The starting design is a nanobody modelled against a bacterial SiaC family regulatory phosphoprotein domain-containing protein. All structures and effects described here come from computational prediction, and none has been confirmed by experiment.

Target sequence: METIIREDTPKTPFVRLDGEKGFVEIKGRSIPENSVDFYKPLIDWIDQYAKSPQENTVINIQLEYFNTSSSKCILDIFKKLELLHKKGHKVQVNWYYEEDDEDMFEAGEDYQSIINLPFKMIEMEE

Starting nanobody: QVQLVESGGGLVQAGGSLRLSCAASGSSVSDYVMGWYRQAPGKQRELVAVIFDEDLKAYADSVEGRSTISSDNAKNTVYLQLSSLKPEDTAVYYCNAIPKNSIFPFRADRYWGQGTQVTVSS

Folding the sequences together gives this model.
């Protein structure tokens, strides 16, 4: 399965999708004008990955900020990984937030409450 | 911008049902991601249910299968139907609105109601 790397822009995050390692990374800022169009290739990639997943899958979310439409797409991604976890594959979510960023911390806790996946809340130092 | 008033709480016996209402004013609920939170005595506030639209809703494990979040745009109201209530569901329930055009989480305006008490007796 092909590895996908997308470089970040001021409005869109860096993305790494690595099927051989079972690793997904979304890092930077996510305020695209059309979140559905931006995230569709990622969601399609996850659908394909789920057909023959690795024993362990890790997803890193390290966002400075994101818009509400991105939050919907991120929820869709987590829901697909939740199905994989329910089938017995190990999935780990790493949710990064900066020290003193209570809003990003709370966003991670909200996802954790409605997604049945192991979340690790990781504080970054300024 | 939006003001939220919850209602429909009260005392109910275990196994019963309640329908919580969140009446919005000042703006349409259709412009917001609407959610319900609850805070039990001595516990942190937790997200219970969220509705992005009729095709995307999510629920906490503790209420999945026993709850339904819905909206009625004509009445500008969001509902949380709770059934098969347990004593563990005792909490103050809060309605929350986040504008669909906001930047999460730092810049988003979050609007909260004052809450409605649900008490489930055994």
């Amino acid at each position: 399965m092909e590895t996908i790397i997308r470089e970040d822009t001021p409005k869109t995050p860096f993305v790494r999708l690595d099927g051989e390692k079972g690793f997904v990374e979304i890092k930077g800022r996510s305020i695209p004008e059309n979140s559905v169009d931006f995230y569709k290739p990622l969601i399609d990639w996850i659908d394909q990955y789920a057909k023959s997943p690795q024993e362990n899958t890790v997803i890193n979310i390290q966002l400075e900020y994101f818009n509400t439409s991105s939050s919907k797409c991120i929820l869709d991604i987590f829901k697909k990984l939740e199905l994989l976890h329910k089938k017995g594959h190990k999935v780990q979510v790493n949710w990064y937030y900066e020290e003193d960023d209570e809003d990003m911390f709370e966003a991670g806790e909200d996802y954790q409450s409605i997604i049945n996946l192991p979340f690790k809340m990781i504080e970054m130092e300024e | 911008q939006v003001q939220l008033v919850e209602s429909g709480g009260g005392l109910v016996q275990a196994g019963g049902s309640l329908r919580l209402s969140c009446a919005a004013s000042g703006s349409s609920v259709s412009d917001y991601v609407m959610g319900w939170y609850r805070q039990a005595p001595g516990k942190q506030r937790e997200l219970v249910a969220v509705i992005f639209d009729e095709d995307l809703k999510a629920y906490a494990d503790s209420v999945e299968g026993r709850s339904t979040i819905s909206s009625d745009n004509a009445k500008n109201t969001v509902y949380l139907q709770l059934s098969s209530l347990k004593p563990e569901d005792t909490a103050v329930y809060y309605c929350n609105a986040i504008p669909k055009n906001s930047i999460f989480p730092f810049r988003a305006d979050r609007y909260w109601g004052q809450g409605t008490q649900v008490t489930v007796s055994s």

Residues are numbered sequentially along each chain, without an antibody numbering scheme. The nanobody lies across a largely helical face of the target and reaches a neighbouring loop with CDR3. There, the backbones of binder S102 and F104 hydrogen-bond to those of target T68 and F66, while binder I103 and P105 rest against target Y65. From CDR1, V33 also meets target T68.

In CDR2, F52 and L56 cover target K72 and L75, and D53 forms a salt bridge with that lysine. Target D110 is engaged by binder Y37, L47 and R110, and target I114 by binder L47 and A58.

## Mutant 1: F52Y

With F52Y, the nanobody is predicted to bind much as the starting design does. The CDR2 phenylalanine lies against target S71, K72 and L75. Tyrosine keeps that packing and adds a hydrogen bond to S71, but the extra bond brings no clear gain here. The swap is not kept.

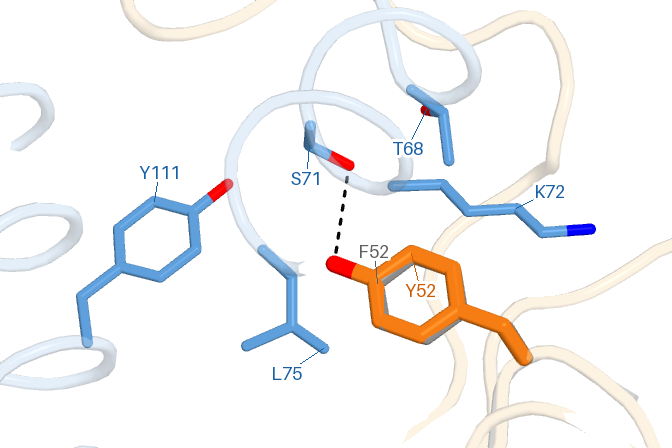
Binder swap F52Y near target S71, K72 and L75, with the old side chain in gray, the new one in orange and target residues in blue. Dashes in these pictures mark polar contacts in a single prediction; the text goes by what most predictions agree on, which may be fewer bonds.

## Mutant 2: V33N

For predicted binding, V33N is very harmful. In CDR1, V33 packs against target T68, whereas the asparagine mutant cannot be placed on the target with confidence. A small, branched hydrophobic group suits the methyl of a threonine, and a polar amide may be costly to bury in its place. The starting design is retained.

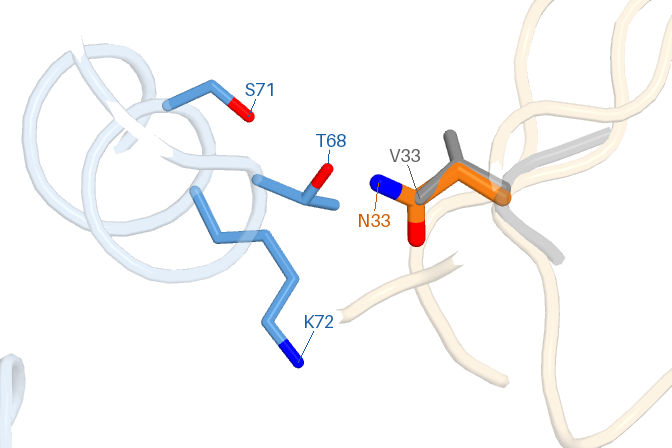
Binder swap V33N beside target T68, S71 and K72.

## Mutant 3: R107Y and R110Y

The computed effect of R107Y and R110Y together is neutral. In CDR3, position 107 has no persistent target contact with either side chain. Binder R110 loses its salt bridge to target D110 on becoming tyrosine, and binder Y37 stops packing on the same aspartate. Meanwhile, binder D61 gains a backbone hydrogen bond with target S113, which may offset the losses. The salt bridge appears dispensable in this setting, and neither swap is kept.

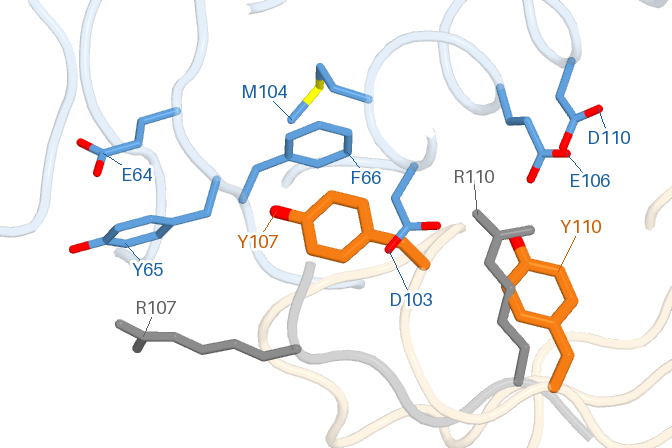
Binder swaps R107Y and R110Y, with target residues including D103, E106 and D110.

## Mutant 4: I98F and S102N

In the mutant carrying I98F and S102N, predicted binding is greatly diminished. Both sites are in CDR3: I98 has no lasting contact with the target, while S102 hydrogen-bonds to target T68 through the backbone. The mutant yields no reliable binding pose. Larger side chains might disturb the shape of the loop, but the two effects cannot be separated. Both swaps are dropped.

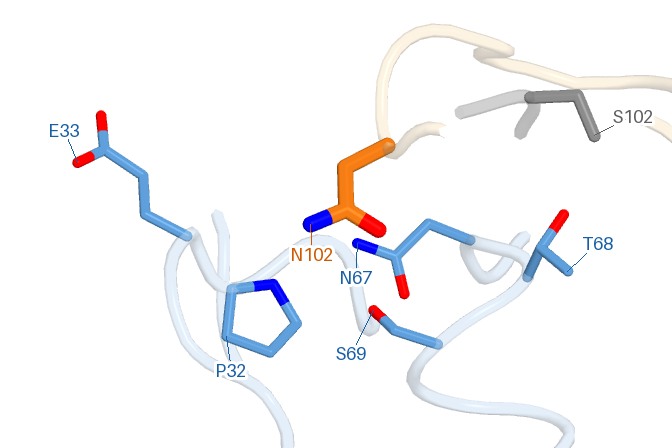
Binder swap S102N, laid onto the earlier design's pose, near target N67, T68 and S69.

## Mutant 5: F52M

With F52M, the nanobody is expected to bind far more loosely. The phenylalanine packing on target S71, K72 and L75 is replaced by a flexible chain, and no convincing complex emerges. Since tyrosine is tolerated here, the site seems to need a flat, rigid aromatic ring, with hydrophobicity alone being insufficient. F52 stays.

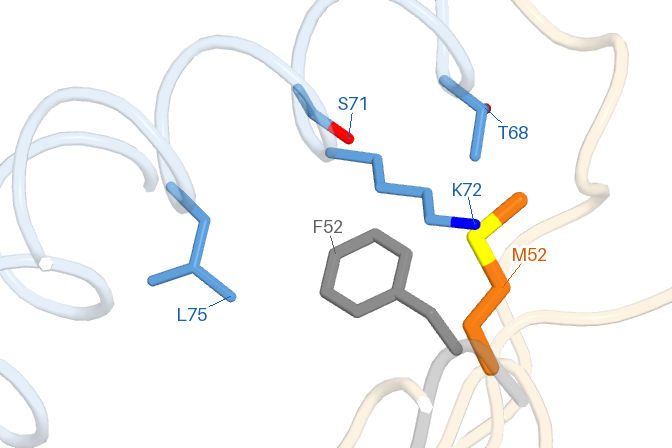
Binder swap F52M, laid onto the earlier design's pose, with target T68, S71, K72 and L75.

## Mutant 6: S28T

For modelled binding, S28T is inconsequential. Neither serine nor threonine at this CDR1 position stays in contact with the target, so the added methyl has no evident partner. The starting design remains the best design so far.

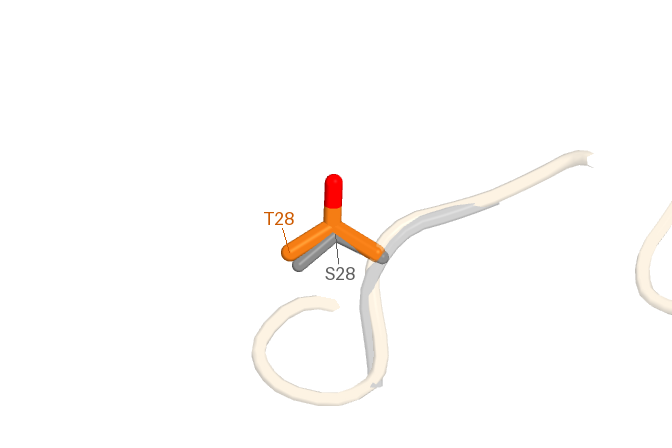
Binder swap S28T, with no target residue close enough to be drawn.

## Mutant 7: F104L and A108S

The effect of F104L and A108S on predicted binding is a large improvement. In CDR3, F104 packs against target F66, T68 and S71. Leucine packs only on F66 but preserves the backbone hydrogen bond to it. Position 108 makes no regular target contact as either alanine or serine.

The new contacts arise elsewhere. Binder R107 forms a salt bridge with target E102 and packs on D103, and binder L47 gains a backbone hydrogen bond to target S113, although binder D61 leaves target N116. The pair may let CDR3 settle closer to the target's acidic helix, but neither swap can be credited alone. This mutant becomes the best design so far.

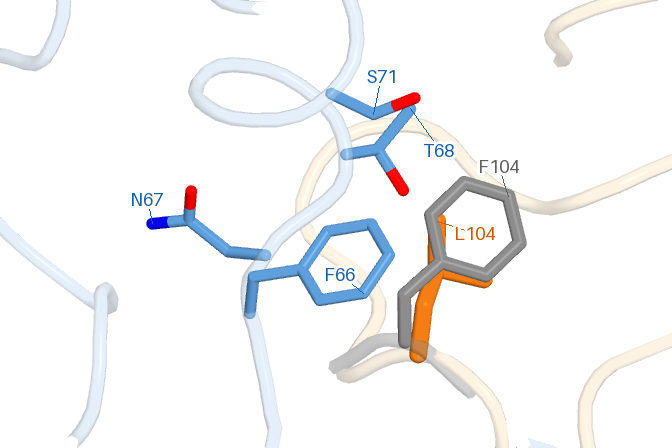
Binder swap F104L beside target F66, N67, T68 and S71.

## Mutant 8: I103K and F106R

Adding I103K and F106R sharply diminishes computed binding. In the best design so far, CDR3 residue I103 lies on target I31 and Y65, and F106 also lies on Y65. Lysine keeps the isoleucine's partners, but arginine at 106 finds no stable contact.

Binder P105 also loses target Y65, binder R107 stops packing on target D103, and binder L47 loses its bond to target S113. Binder L104 gains contact with target T68. The two charges probably unsettle the hydrophobic cluster around Y65, though their separate roles are unknown. Neither is kept.

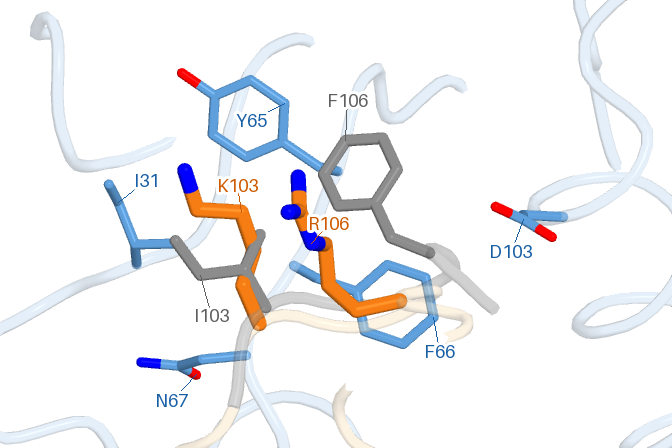
Binder swaps I103K and F106R near target I31, Y65 and D103.

## Mutant 9: F52Y

With F52Y added to F104L and A108S, the nanobody is predicted to bind more tightly. As in mutant 1, the ring stays on target S71, K72 and L75, and the hydroxyl hydrogen-bonds to S71. These contacts do not explain why the same swap was neutral before. One possibility is that the hydroxyl is better accommodated once binder F104 no longer occupies space beside S71. Y52 joins the best design so far.

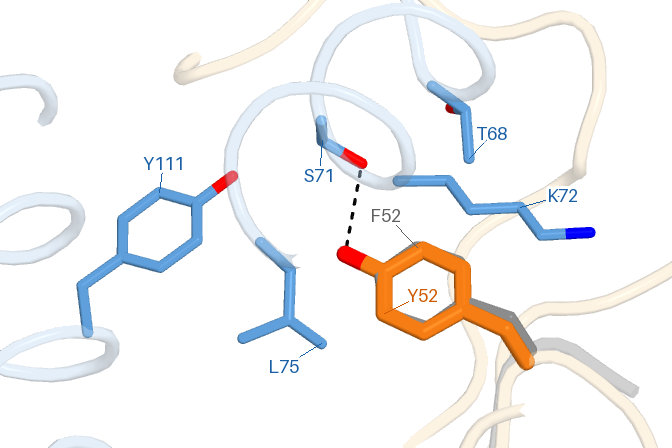
Binder swap F52Y with target T68, S71, K72, L75 and Y111.

## Mutant 10: S102Y

For predicted binding, S102Y is strongly detrimental. Tyrosine keeps the backbone hydrogen bonds that this CDR3 serine makes with target T68, but binder R107 loses a salt bridge it has with target E106 in the best design so far. That change alone hardly explains so large a drop. Together with mutant 4, the result suggests that the loop favors a small residue at 102. Serine is retained.

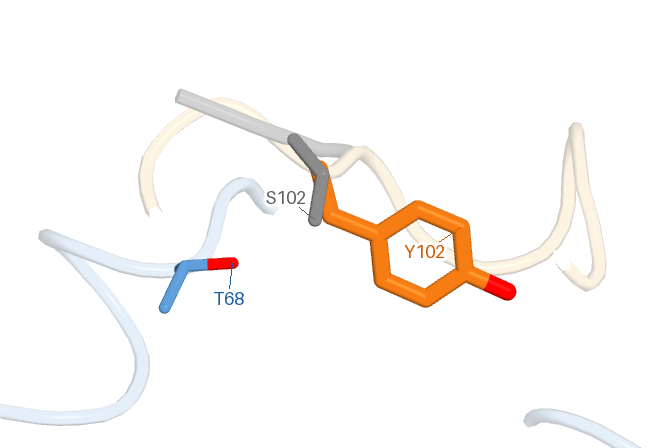
Binder swap S102Y next to target T68.

## Mutant 11: L56S

Judged against the best design so far, the modelled effect of L56S is neutral. This CDR2 leucine now lies across target K72, L75 and K79. Serine gives up L75 and K79, but still touches K72 and hydrogen-bonds to it. A polar contact apparently compensates for the lost packing on this lysine-rich surface. The swap is not carried forward.

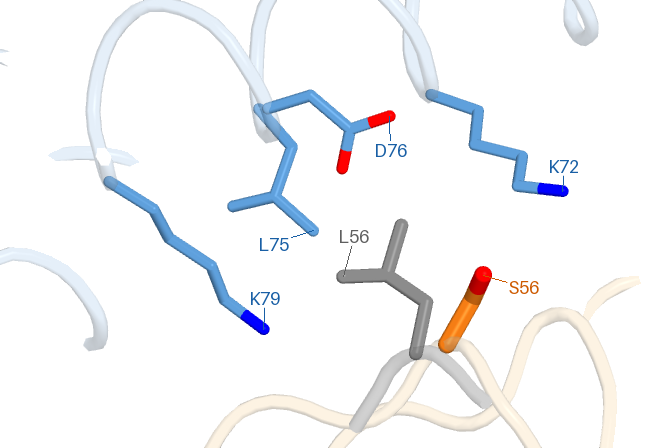
Binder swap L56S with target K72, L75, D76 and K79.

## Mutant 12: L104N

In mutant L104N, predicted binding is preserved. The leucine's packing and backbone hydrogen bond with target F66 both disappear, and asparagine only grazes target Y65. Other CDR3 contacts shift: binder P105 moves from target Y65 to N67, binder F106 gains target D103 and A107, and binder R107 loses its salt bridge to target E106. The loop seems able to rearrange without needing a hydrophobic side chain at 104. Leucine stays.

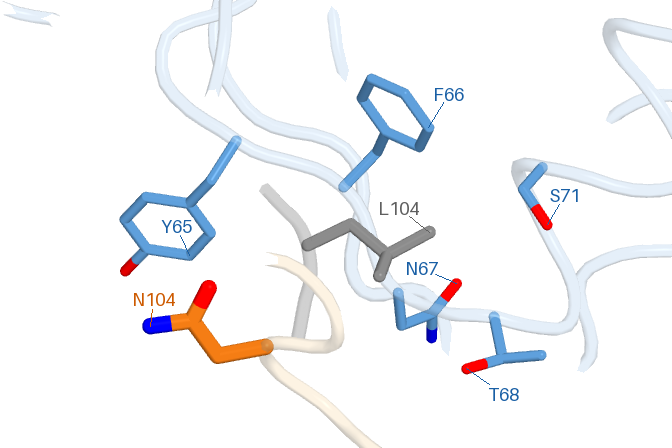
Binder swap L104N near target Y65, F66, N67 and T68.

## Mutant 13: V50P

With V50P, the nanobody is expected to bind much more weakly. In CDR2, V50 only brushes target I114. Proline packs against it more fully, but binder L56 loses target K79. Proline lacks a backbone amide hydrogen and restricts backbone angles, so it may distort the strand that supports binder Y52 and L56. The swap is discarded.

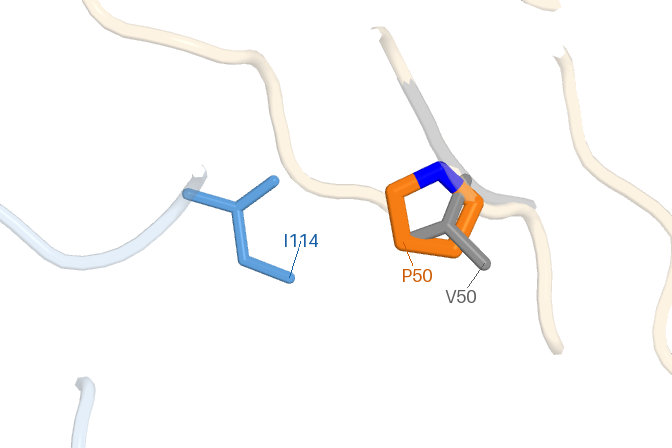
Binder swap V50P beside target I114.

## Mutant 14: K100H

For computed binding, K100H makes little difference. Lysine and histidine at this CDR3 position both make only glancing contact with target T68 and S69. A salt bridge between framework R45 and target E106 is lost without a clear penalty. Position 100 appears peripheral, and the best design so far is unchanged.

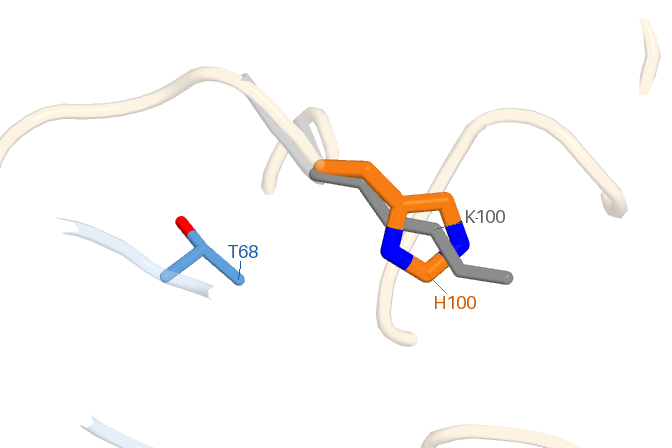
Binder swap K100H near target T68.

## Mutant 15: R107L and R110D

The effect of R107L and R110D on predicted binding is a large reduction. In the best design so far, CDR3 residue R107 forms salt bridges with target E102, D103 and E106, and binder R110 pairs with target D110. The mutant has no dependable pose.

Replacing both arginines with tyrosine was tolerated in mutant 3, but R107 was not then engaged and no negative charge was introduced. Losing the newer salt bridges, placing an aspartate near target D110, or both could account for the drop. Both arginines stay.

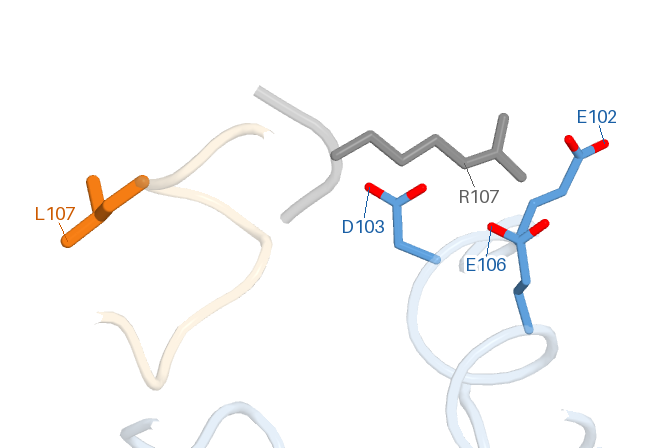
Binder swap R107L, laid onto the earlier design's pose, with target E102, D103 and E106.

## The resulting design

The best design overall is mutant 9, which carries F52Y, F104L and A108S. Its interface is modelled with confidence, and it is predicted to bind far better than the starting design.

Final nanobody: QVQLVESGGGLVQAGGSLRLSCAASGSSVSDYVMGWYRQAPGKQRELVAVIYDEDLKAYADSVEGRSTISSDNAKNTVYLQLSSLKPEDTAVYYCNAIPKNSILPFRSDRYWGQGTQVTVSS

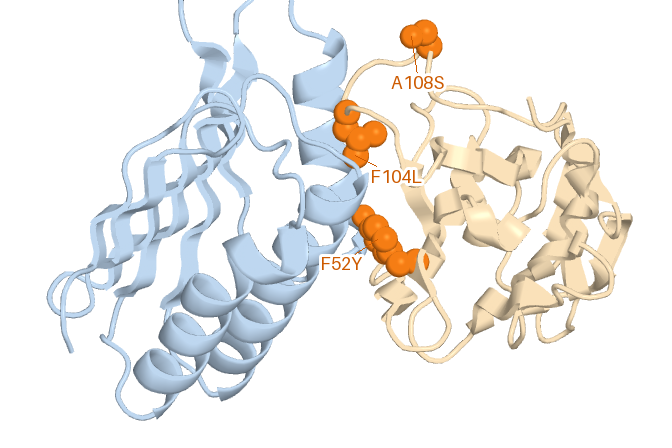
The whole final complex, with the target in pale blue, the binder in pale orange and the side chains that differ from the start as orange spheres.

## What the target favors

Against target S71, K72 and L75, the predictions favor an aromatic ring at binder position 52, with tyrosine preferred once F104L and A108S are present. Around target T68, they favor a small hydrophobic residue at binder 33 and a small residue such as serine at 102. Target I31 and Y65 appear to suit the hydrophobic CDR3 cluster of I103, P105 and F106. Leucine at 104 with serine at 108 outperforms the original pair, and asparagine serves about as well as leucine.

The acidic stretch of target E102, D103, E106 and D110 is best matched in these models by keeping binder R107 and R110, while binder Y37 and L47 cover target D110 and I114. Binder positions 28, 56 and 100 tolerate the swaps tried. The predictions argue against asparagine at 33, proline at 50, methionine at 52 and bulk at 102. They also disfavor positive charges placed together at 103 and 106, and removing the charge at 107 while reversing it at 110.